# Reading the interface of a minibinder and a Streptomyces protein

The target is a DUF1828 domain-containing protein from Streptomyces.

Target sequence: MPQQAGPASEGRASDADWEAPYYRVRAAGFQVLFLVEPDEAIEEVCNVDAEVHLADGSRWSSTIFTLAEVDRLMRSWEASGEAVSGQCFFCADGLIVRNPGIGSMVRVIAALVASGELDGVFRRIADPE

Starting binder sequence: MKIIREIFKAARNGKDKEFIDLLAEFLDEEAKEVEPDLLRMFVNRLEKMKGRLSDEQRKKVISLLERGIEKSEEEFKKYLKSAYRRYVEKR

Computed backbone of the complex, before any changes:
């Protein structure tokens, strides 16, 4: 099979690495740092702080949740009294996605970057002065 | 660091009071020994919480930011001052 994608594709397809506590994913025109714990299964991540670093040096922050995680949090807040005892969910710069996992989240981020919509969803982080 | 893991858990579970208390402890004791980008991410989370805090909680955050500004390395003061300005603006 002259065009086997396995070994060569693995070397080219993986553009992510650990720089604890970050899981960094490099994409065309940006990179994303995810604040994950070292023992988390990255394909199952459903609640994570993320920073997108664009090619122009700007940095953009969001907290990303799956819809199921939002529901879990709201039920938990009923018990704790937070967020009007779970009667609402609000998170500044929050992004709700359908599927868990860092890979799925990066694909959503890439689409937002490509469409020019990142600045309407993520919050710009103050530049060092 | 054990406290850093607890801060992550509080943030992920939206436990605002616990997050504020743990971050105050962290800033009072360890701020200059932690990786700068990690501290920035915690402070960014604190800025995002402002709108849902009670007056009592906001006063706690203002106090921890004032103490953190005094104790932190110059590299970090700008992030803490930015958060501090947002908390004192009453918006």

All structures and binding effects here are computed rather than measured, and may be mistaken.

## Design 1: R45H/E47D

What do R45H/E47D do to the starting binder?

Prediction: Affinity rises, and this becomes the current lead. In the binder's third helix, His45 trades arginine's salt bridge with target Asp49 for a hydrogen bond and packing. The shorter Asp47 still pairs with target Arg123. Either swap could be responsible.

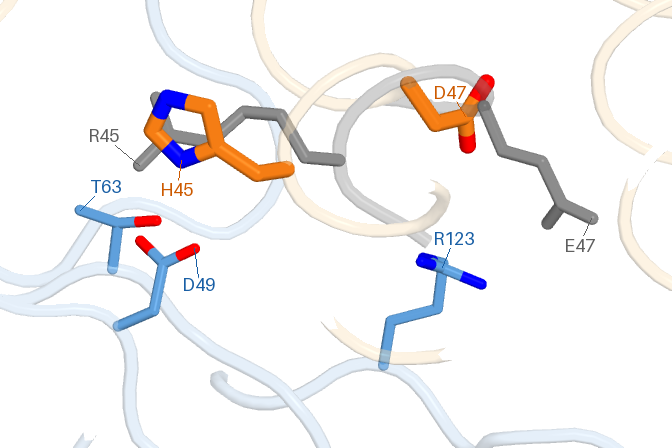
R45H/E47D near target Asp49, Thr63 and Arg123, with old side chains gray, new ones orange and target residues blue. These views use one predicted model apiece and draw its polar contacts as dashes; some don't hold up in repeat predictions, and the text doesn't count them.

## Design 2: F42K/N44S

How does the current lead take F42K/N44S?

Prediction: The pair is severely damaging, leaving no reliable bound structure. Binder Phe42 rests on target Leu35 in the lead, whereas Asn44 only grazes the target. Putting a charge into a hydrophobic contact is a plausible cause, though untested alone.

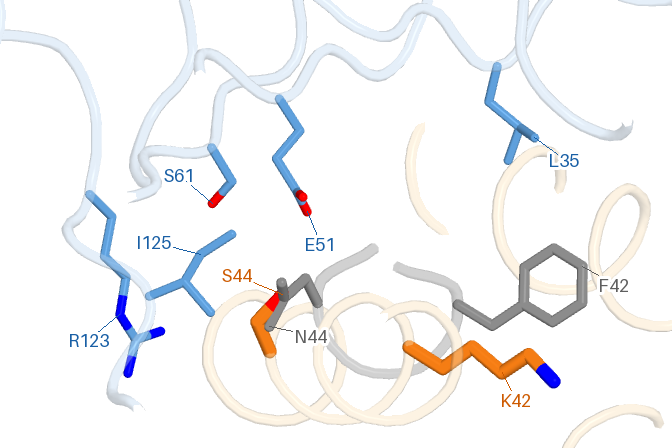
F42K/N44S with target Leu35, Glu51, Ser61 and Arg123.

## Design 3: F8L/M41L

What follows from two leucines, F8L/M41L?

Prediction: Binding weakens sharply, and the binder cannot be placed with confidence. In the lead, binder Phe8 in the first helix and Met41 in the third both touch target Leu35. Leucine retains their hydrophobic character, so shape or reach may matter.

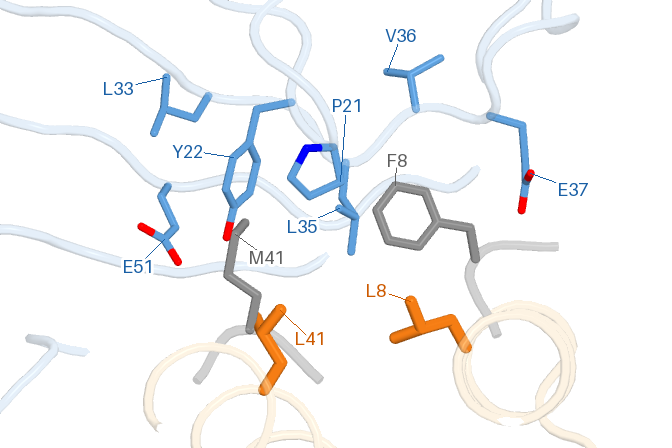
F8L/M41L around target Pro21, Leu35, Glu37 and Glu51.

## Design 4: K48M/Y79F

How do the less polar side chains of K48M/Y79F fare?

Prediction: Affinity falls. Binder Lys48 hydrogen-bonds to target Ser61 and lies against Cys91 and Ala92, while methionine makes only glancing contact. Phe79, in the binder's fifth helix, gains packing on target Pro128, apparently too little to compensate.

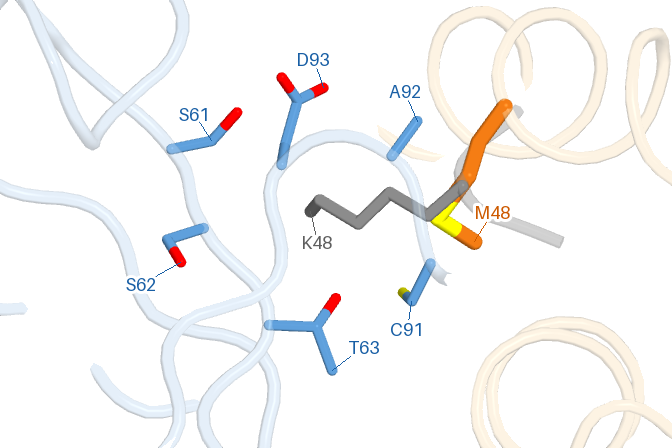
K48M beside target Ser61, Cys91 and Ala92.

## Design 5: D16T

What does D16T do in the binder's second helix?

Prediction: It strengthens binding and becomes the current lead. Asp16 places a negative charge beside target Glu82, whereas neutral threonine hydrogen-bonds to it. Relief of repulsion probably helps. The binder also shifts, and its Arg12 gains a salt bridge with target Asp49 while losing one with Glu40.

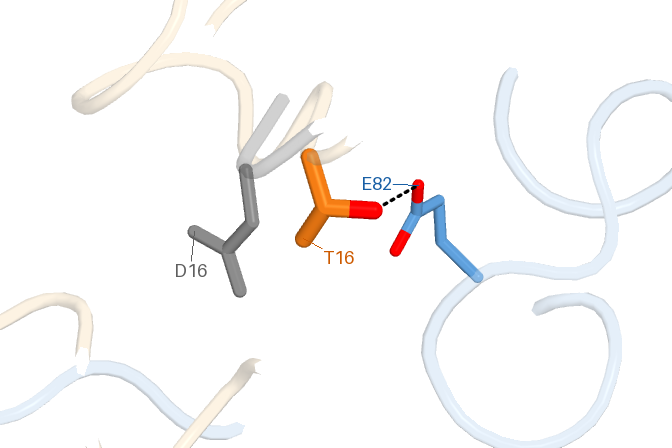
D16T at target Glu82, with the old binder laid onto the new pose.

## Design 6: E35D/D47E/M49A

What is the effect of E35D/D47E/M49A?

Prediction: Together they reduce affinity. Binder loop residue 35 brushes target Pro21 before and after, residue 49 has no stable target contact, and Glu47 keeps the salt bridge to target Arg123 but loses packing there. These small differences offer no clear explanation.

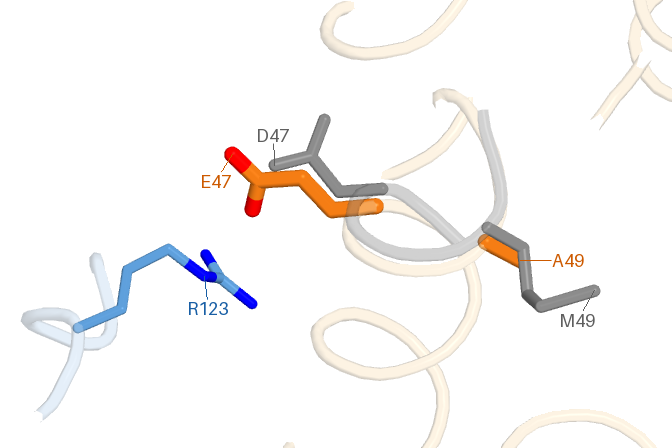
D47E/M49A with target Arg123.

## Design 7: R5L/D37T

What happens when R5L/D37T remove two charges?

Prediction: Affinity rises greatly, giving a new current lead. Binder Leu5 gives up arginine's polar contacts to pack on target Pro21 and Leu35, a nonpolar patch that plausibly suits it. Thr37 stays against target Tyr22, without aspartate's backbone hydrogen bond. Binder Lys9 now pairs with target Glu37, and binder Glu35 hydrogen-bonds to Tyr22. The swaps' separate shares are unknown.

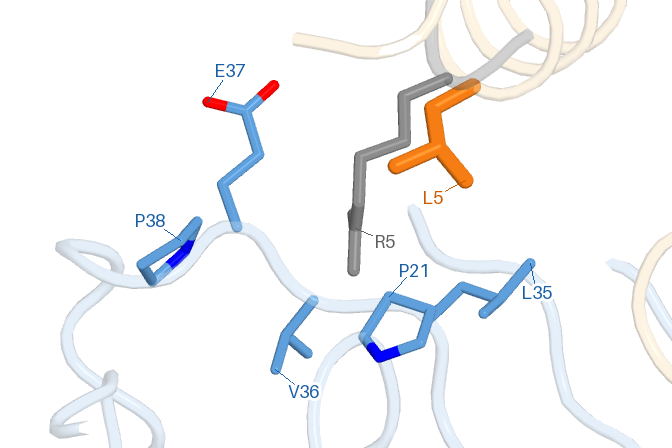
R5L near target Pro21, Leu35 and Glu37.

## Design 8: F8L/L38M/L39A

How do F8L/L38M/L39A affect the hydrophobic contacts?

Prediction: The combination is advantageous and becomes the current lead. Binder Leu8 still touches target Leu35. Met38 keeps its contacts with target Tyr22 but leaves Pro21 and Leu35, and residue 39 makes no lasting contact. Binder Met41 gains packing on target Tyr22 and Asp49, suggesting a better collective fit. Leucine at 8 is thus acceptable here, which casts suspicion on M41L in design 3.

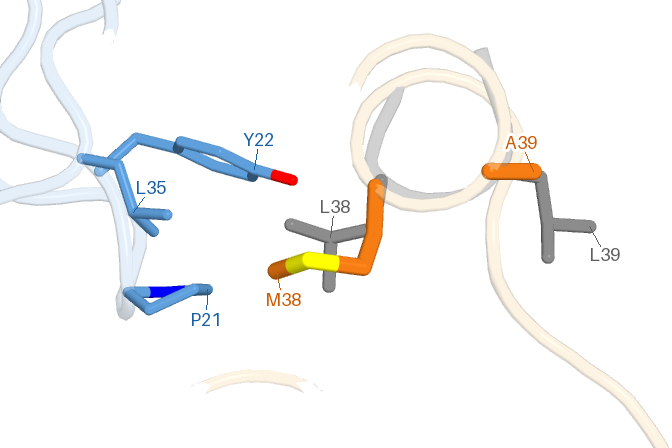
L38M/L39A with target Pro21, Tyr22 and Leu35.

## Design 9: R12Q/K48N

What comes of the two amides in R12Q/K48N?

Prediction: They weaken binding. Binder Arg12 and Lys48 form salt bridges with target Asp49 and Asp93, respectively. Gln12 still hydrogen-bonds to target Asn47, and Asn48 to Asp93, but neutral groups probably cannot replace charge pairing on this acidic surface.

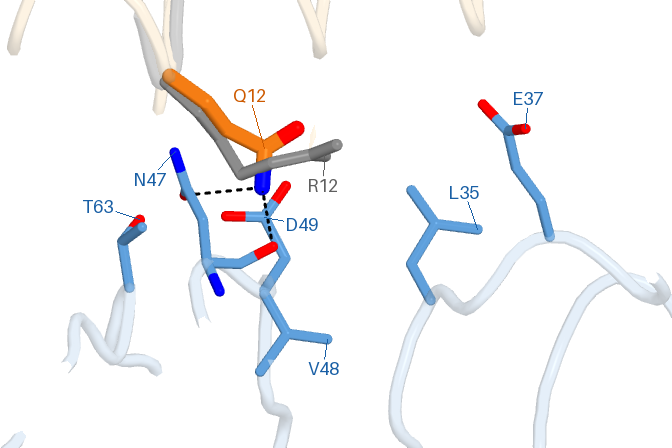
R12Q beside target Asn47, Val48, Asp49 and Thr63.

## Design 10: L5R/T37D/H45N

Where do L5R/T37D/H45N leave the binder?

Prediction: Affinity drops steeply. Binder Arg5 loses leucine's contact with target Leu35. Asp37 gains a salt bridge to target Arg24 but sits near the negative Glu51, and Asn45 loses histidine's hydrogen bond to target Asp49. The cost may be spread across all three.

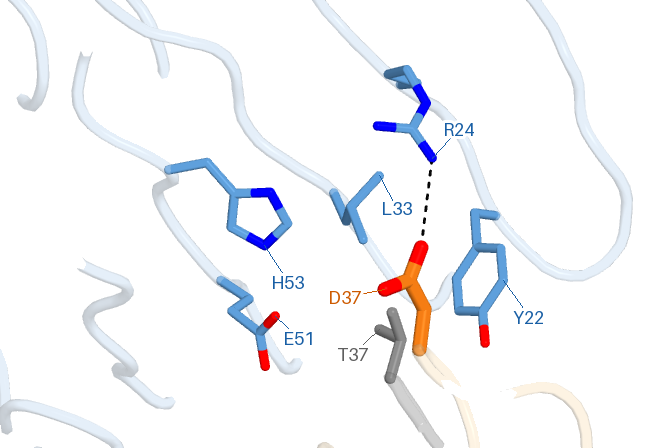
T37D among target Tyr22, Arg24, Leu33 and Glu51.

## Design 11: T37D/H45Q

How does the pairing T37D/H45Q compare with the current lead?

Prediction: It is expected to reduce affinity. Binder Asp37 still lies on target Tyr22, and Gln45 hydrogen-bonds to target Asp49 without histidine's packing. Binder Leu5 and Leu8 both lose target Leu35, so a looser hydrophobic fit may be the reason.

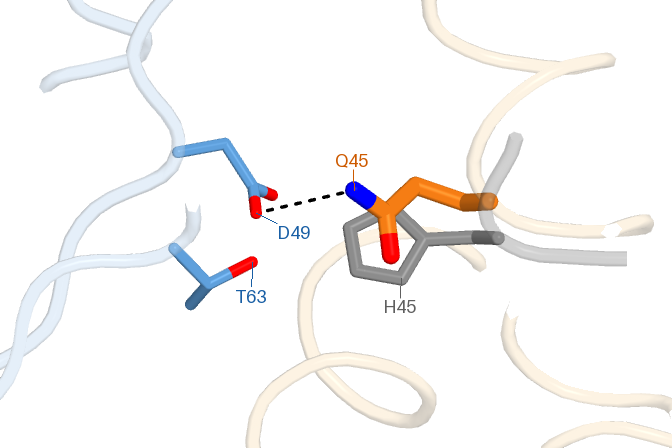
H45Q near target Asp49 and Thr63.

## Design 12: R12Y/E35Y

What do two tyrosines, R12Y/E35Y, bring?

Prediction: Binding becomes much weaker. Binder Tyr12 keeps much of arginine's packing but loses the hydrogen bond to target Asn47 and the salt bridge to Asp49. Tyr35 abandons glutamate's contacts with target Tyr22. The rings seem poor substitutes for these polar links.

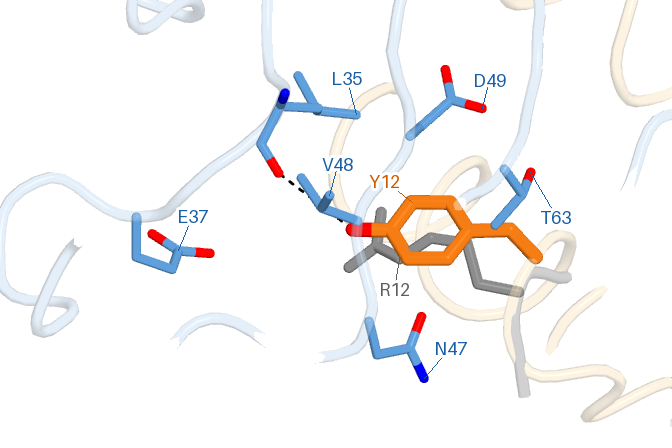
R12Y with target Asn47, Val48, Asp49 and Thr63.

## Design 13: L8W/M41F

What is the result of the larger side chains in L8W/M41F?

Prediction: They are heavily damaging. Binder Trp8 and Phe41 both still touch target Leu35, and residue 41 moves from target Asp49 to Glu51. Binder Leu5 loses Leu35, and Lys9 loses its salt bridge. The rigid rings may disturb their neighbors, and flexible methionine may fit better than either phenylalanine or leucine.

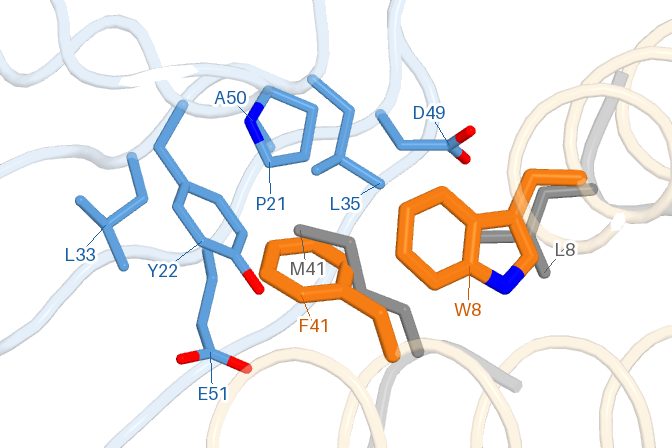
L8W/M41F around target Tyr22, Leu35, Asp49 and Glu51.

## Design 14: M38L/N44R/H45Q

How does the third helix respond to M38L/N44R/H45Q?

Prediction: Affinity declines. Binder Asn44 hydrogen-bonds to target Ser61, Asp93 and Arg123. Arginine instead pairs with Asp93, perhaps displacing binder Lys48, and brings positive charge near Arg123. Leu38 loses packing on target Tyr22, while Gln45 loses packing on Asp49 but adds a hydrogen bond to Thr63. No single cause is isolated.

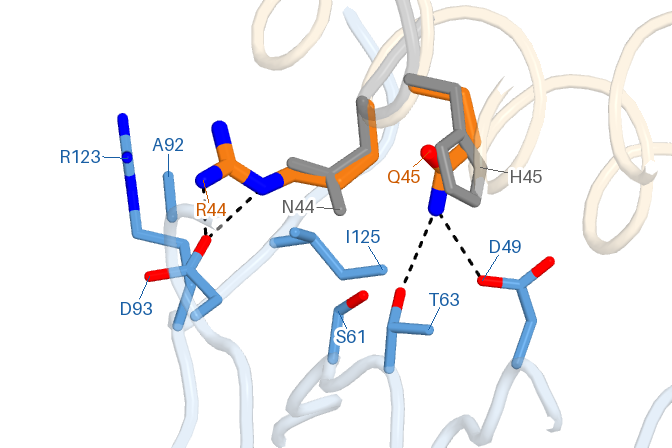
N44R/H45Q with target Asp49, Ser61, Asp93 and Arg123.

## Design 15: R40E

What does the charge reversal R40E do?

Prediction: It weakens binding. Binder Arg40 bridges target Glu51 and Asp127, despite the nearby Arg59. Glutamate pairs with Arg59 but loses both original bridges and faces Glu51's like charge. On balance, this mixed patch appears to prefer a positive partner.

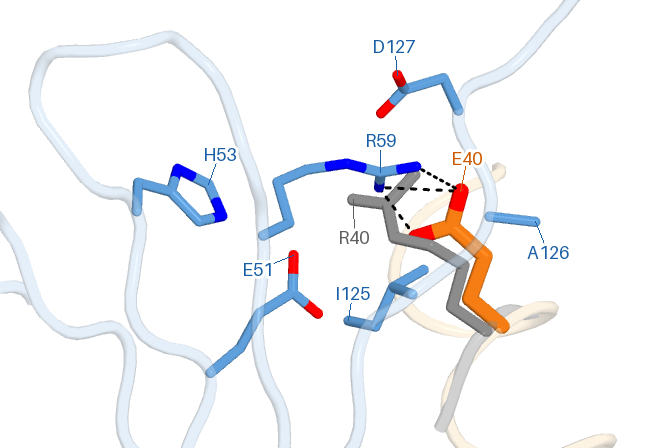
R40E among target Glu51, Arg59, Ile125 and Asp127.

## Design 16: R12V/N44D/K48M

What becomes of the interface with R12V/N44D/K48M?

Prediction: Binding suffers badly, and no dependable complex emerges. The swaps remove the binder's positive partners for target Asp49 and Asp93, and put an acid where Asn44 meets Asp93. Lost attraction and added repulsion are likely contributors.

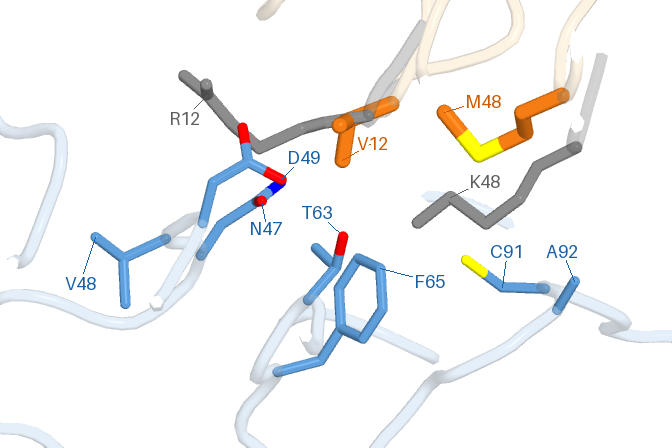
R12V/K48M near target Asn47, Asp49, Thr63 and Ala92.

## Design 17: G14S

How does G14S in a binder loop affect binding?

Prediction: It is tolerated, with about the same affinity, and the current lead stays. Serine packs on target Trp77, which glycine only skims, but this small extra contact seems to add little.

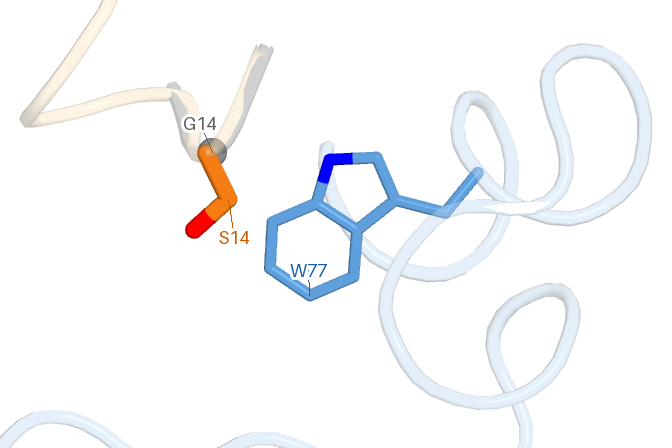
G14S beside target Trp77.

## Design 18: T16S

What happens when T16S removes a methyl group?

Prediction: Affinity is essentially unchanged, and the swap is not kept. Binder Ser16 retains both kinds of hydrogen bond to target Glu82, backbone and side chain, while losing packing. A neutral hydroxyl seems to matter more than the methyl.

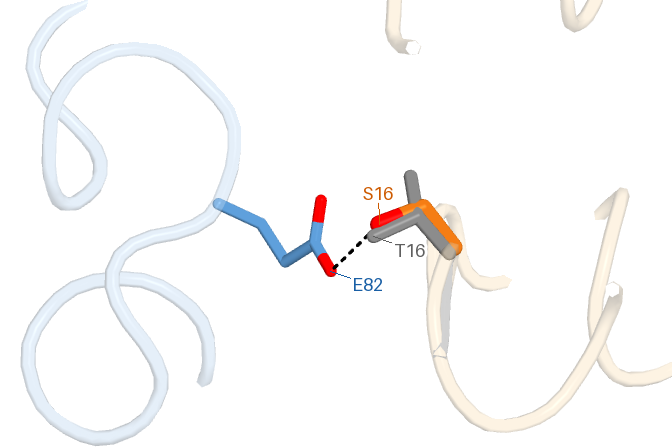
T16S at target Glu82.

## Design 19: E35K

What does E35K do in the loop before the binder's third helix?

Prediction: This swap alone greatly reduces affinity. Binder Glu35 hydrogen-bonds to and packs against target Tyr22, whereas lysine holds no stable contact. Binder Met38 also loses its packing on Tyr22. Glutamate may anchor this region, consistent with the losses in designs carrying tyrosine or aspartate here.

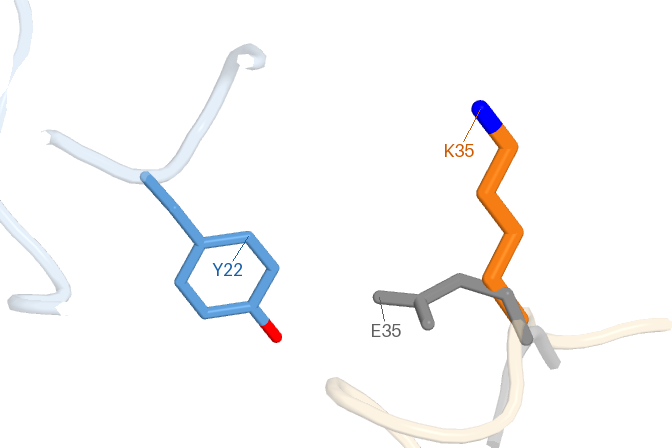
E35K near target Tyr22.

## The final binder and the target's preferences

Design 8 is the best overall, predicted to bind far more strongly than the start through a confidently modelled interface. It carries R5L/F8L/D16T/D37T/L38M/L39A/R45H/E47D.

Final binder sequence: MKIILEILKAARNGKTKEFIDLLAEFLDEEAKEVEPTMARMFVNHLDKMKGRLSDEQRKKVISLLERGIEKSEEEFKKYLKSAYRRYVEKR

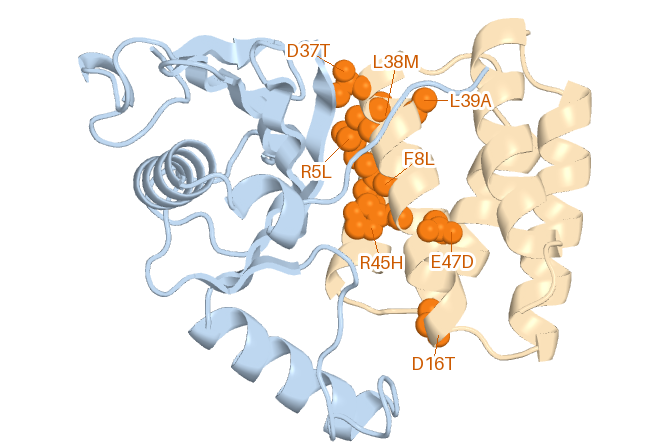
The final complex, with the target pale blue, the binder pale orange and side chains that differ from the start as orange spheres.

The predictions favor moderately sized hydrophobic groups over target Pro21, Tyr22 and Leu35: leucine at binder positions 5 and 8, and methionine at 38 and 41. Binder Glu35 and Thr37 complete the contacts around Tyr22.

They also favor positive charges at binder Arg12, Arg40 and Lys48, facing target Asp49, Glu51 with Asp127, and Asp93, respectively. Binder His45 meets target Asp49, Asp47 pairs with Arg123, and neutral Asn44 links oppositely charged target residues. Binder position 16 suits threonine or serine opposite target Glu82.

Single swaps give the clearest warnings, all as predictions: avoid acids at binder positions 16 and 40, and lysine at 35. Combined swaps argue more tentatively against large rings at 8 and 41 together, lysine at 42, aspartate at 37, and removing the charges at 12 and 48.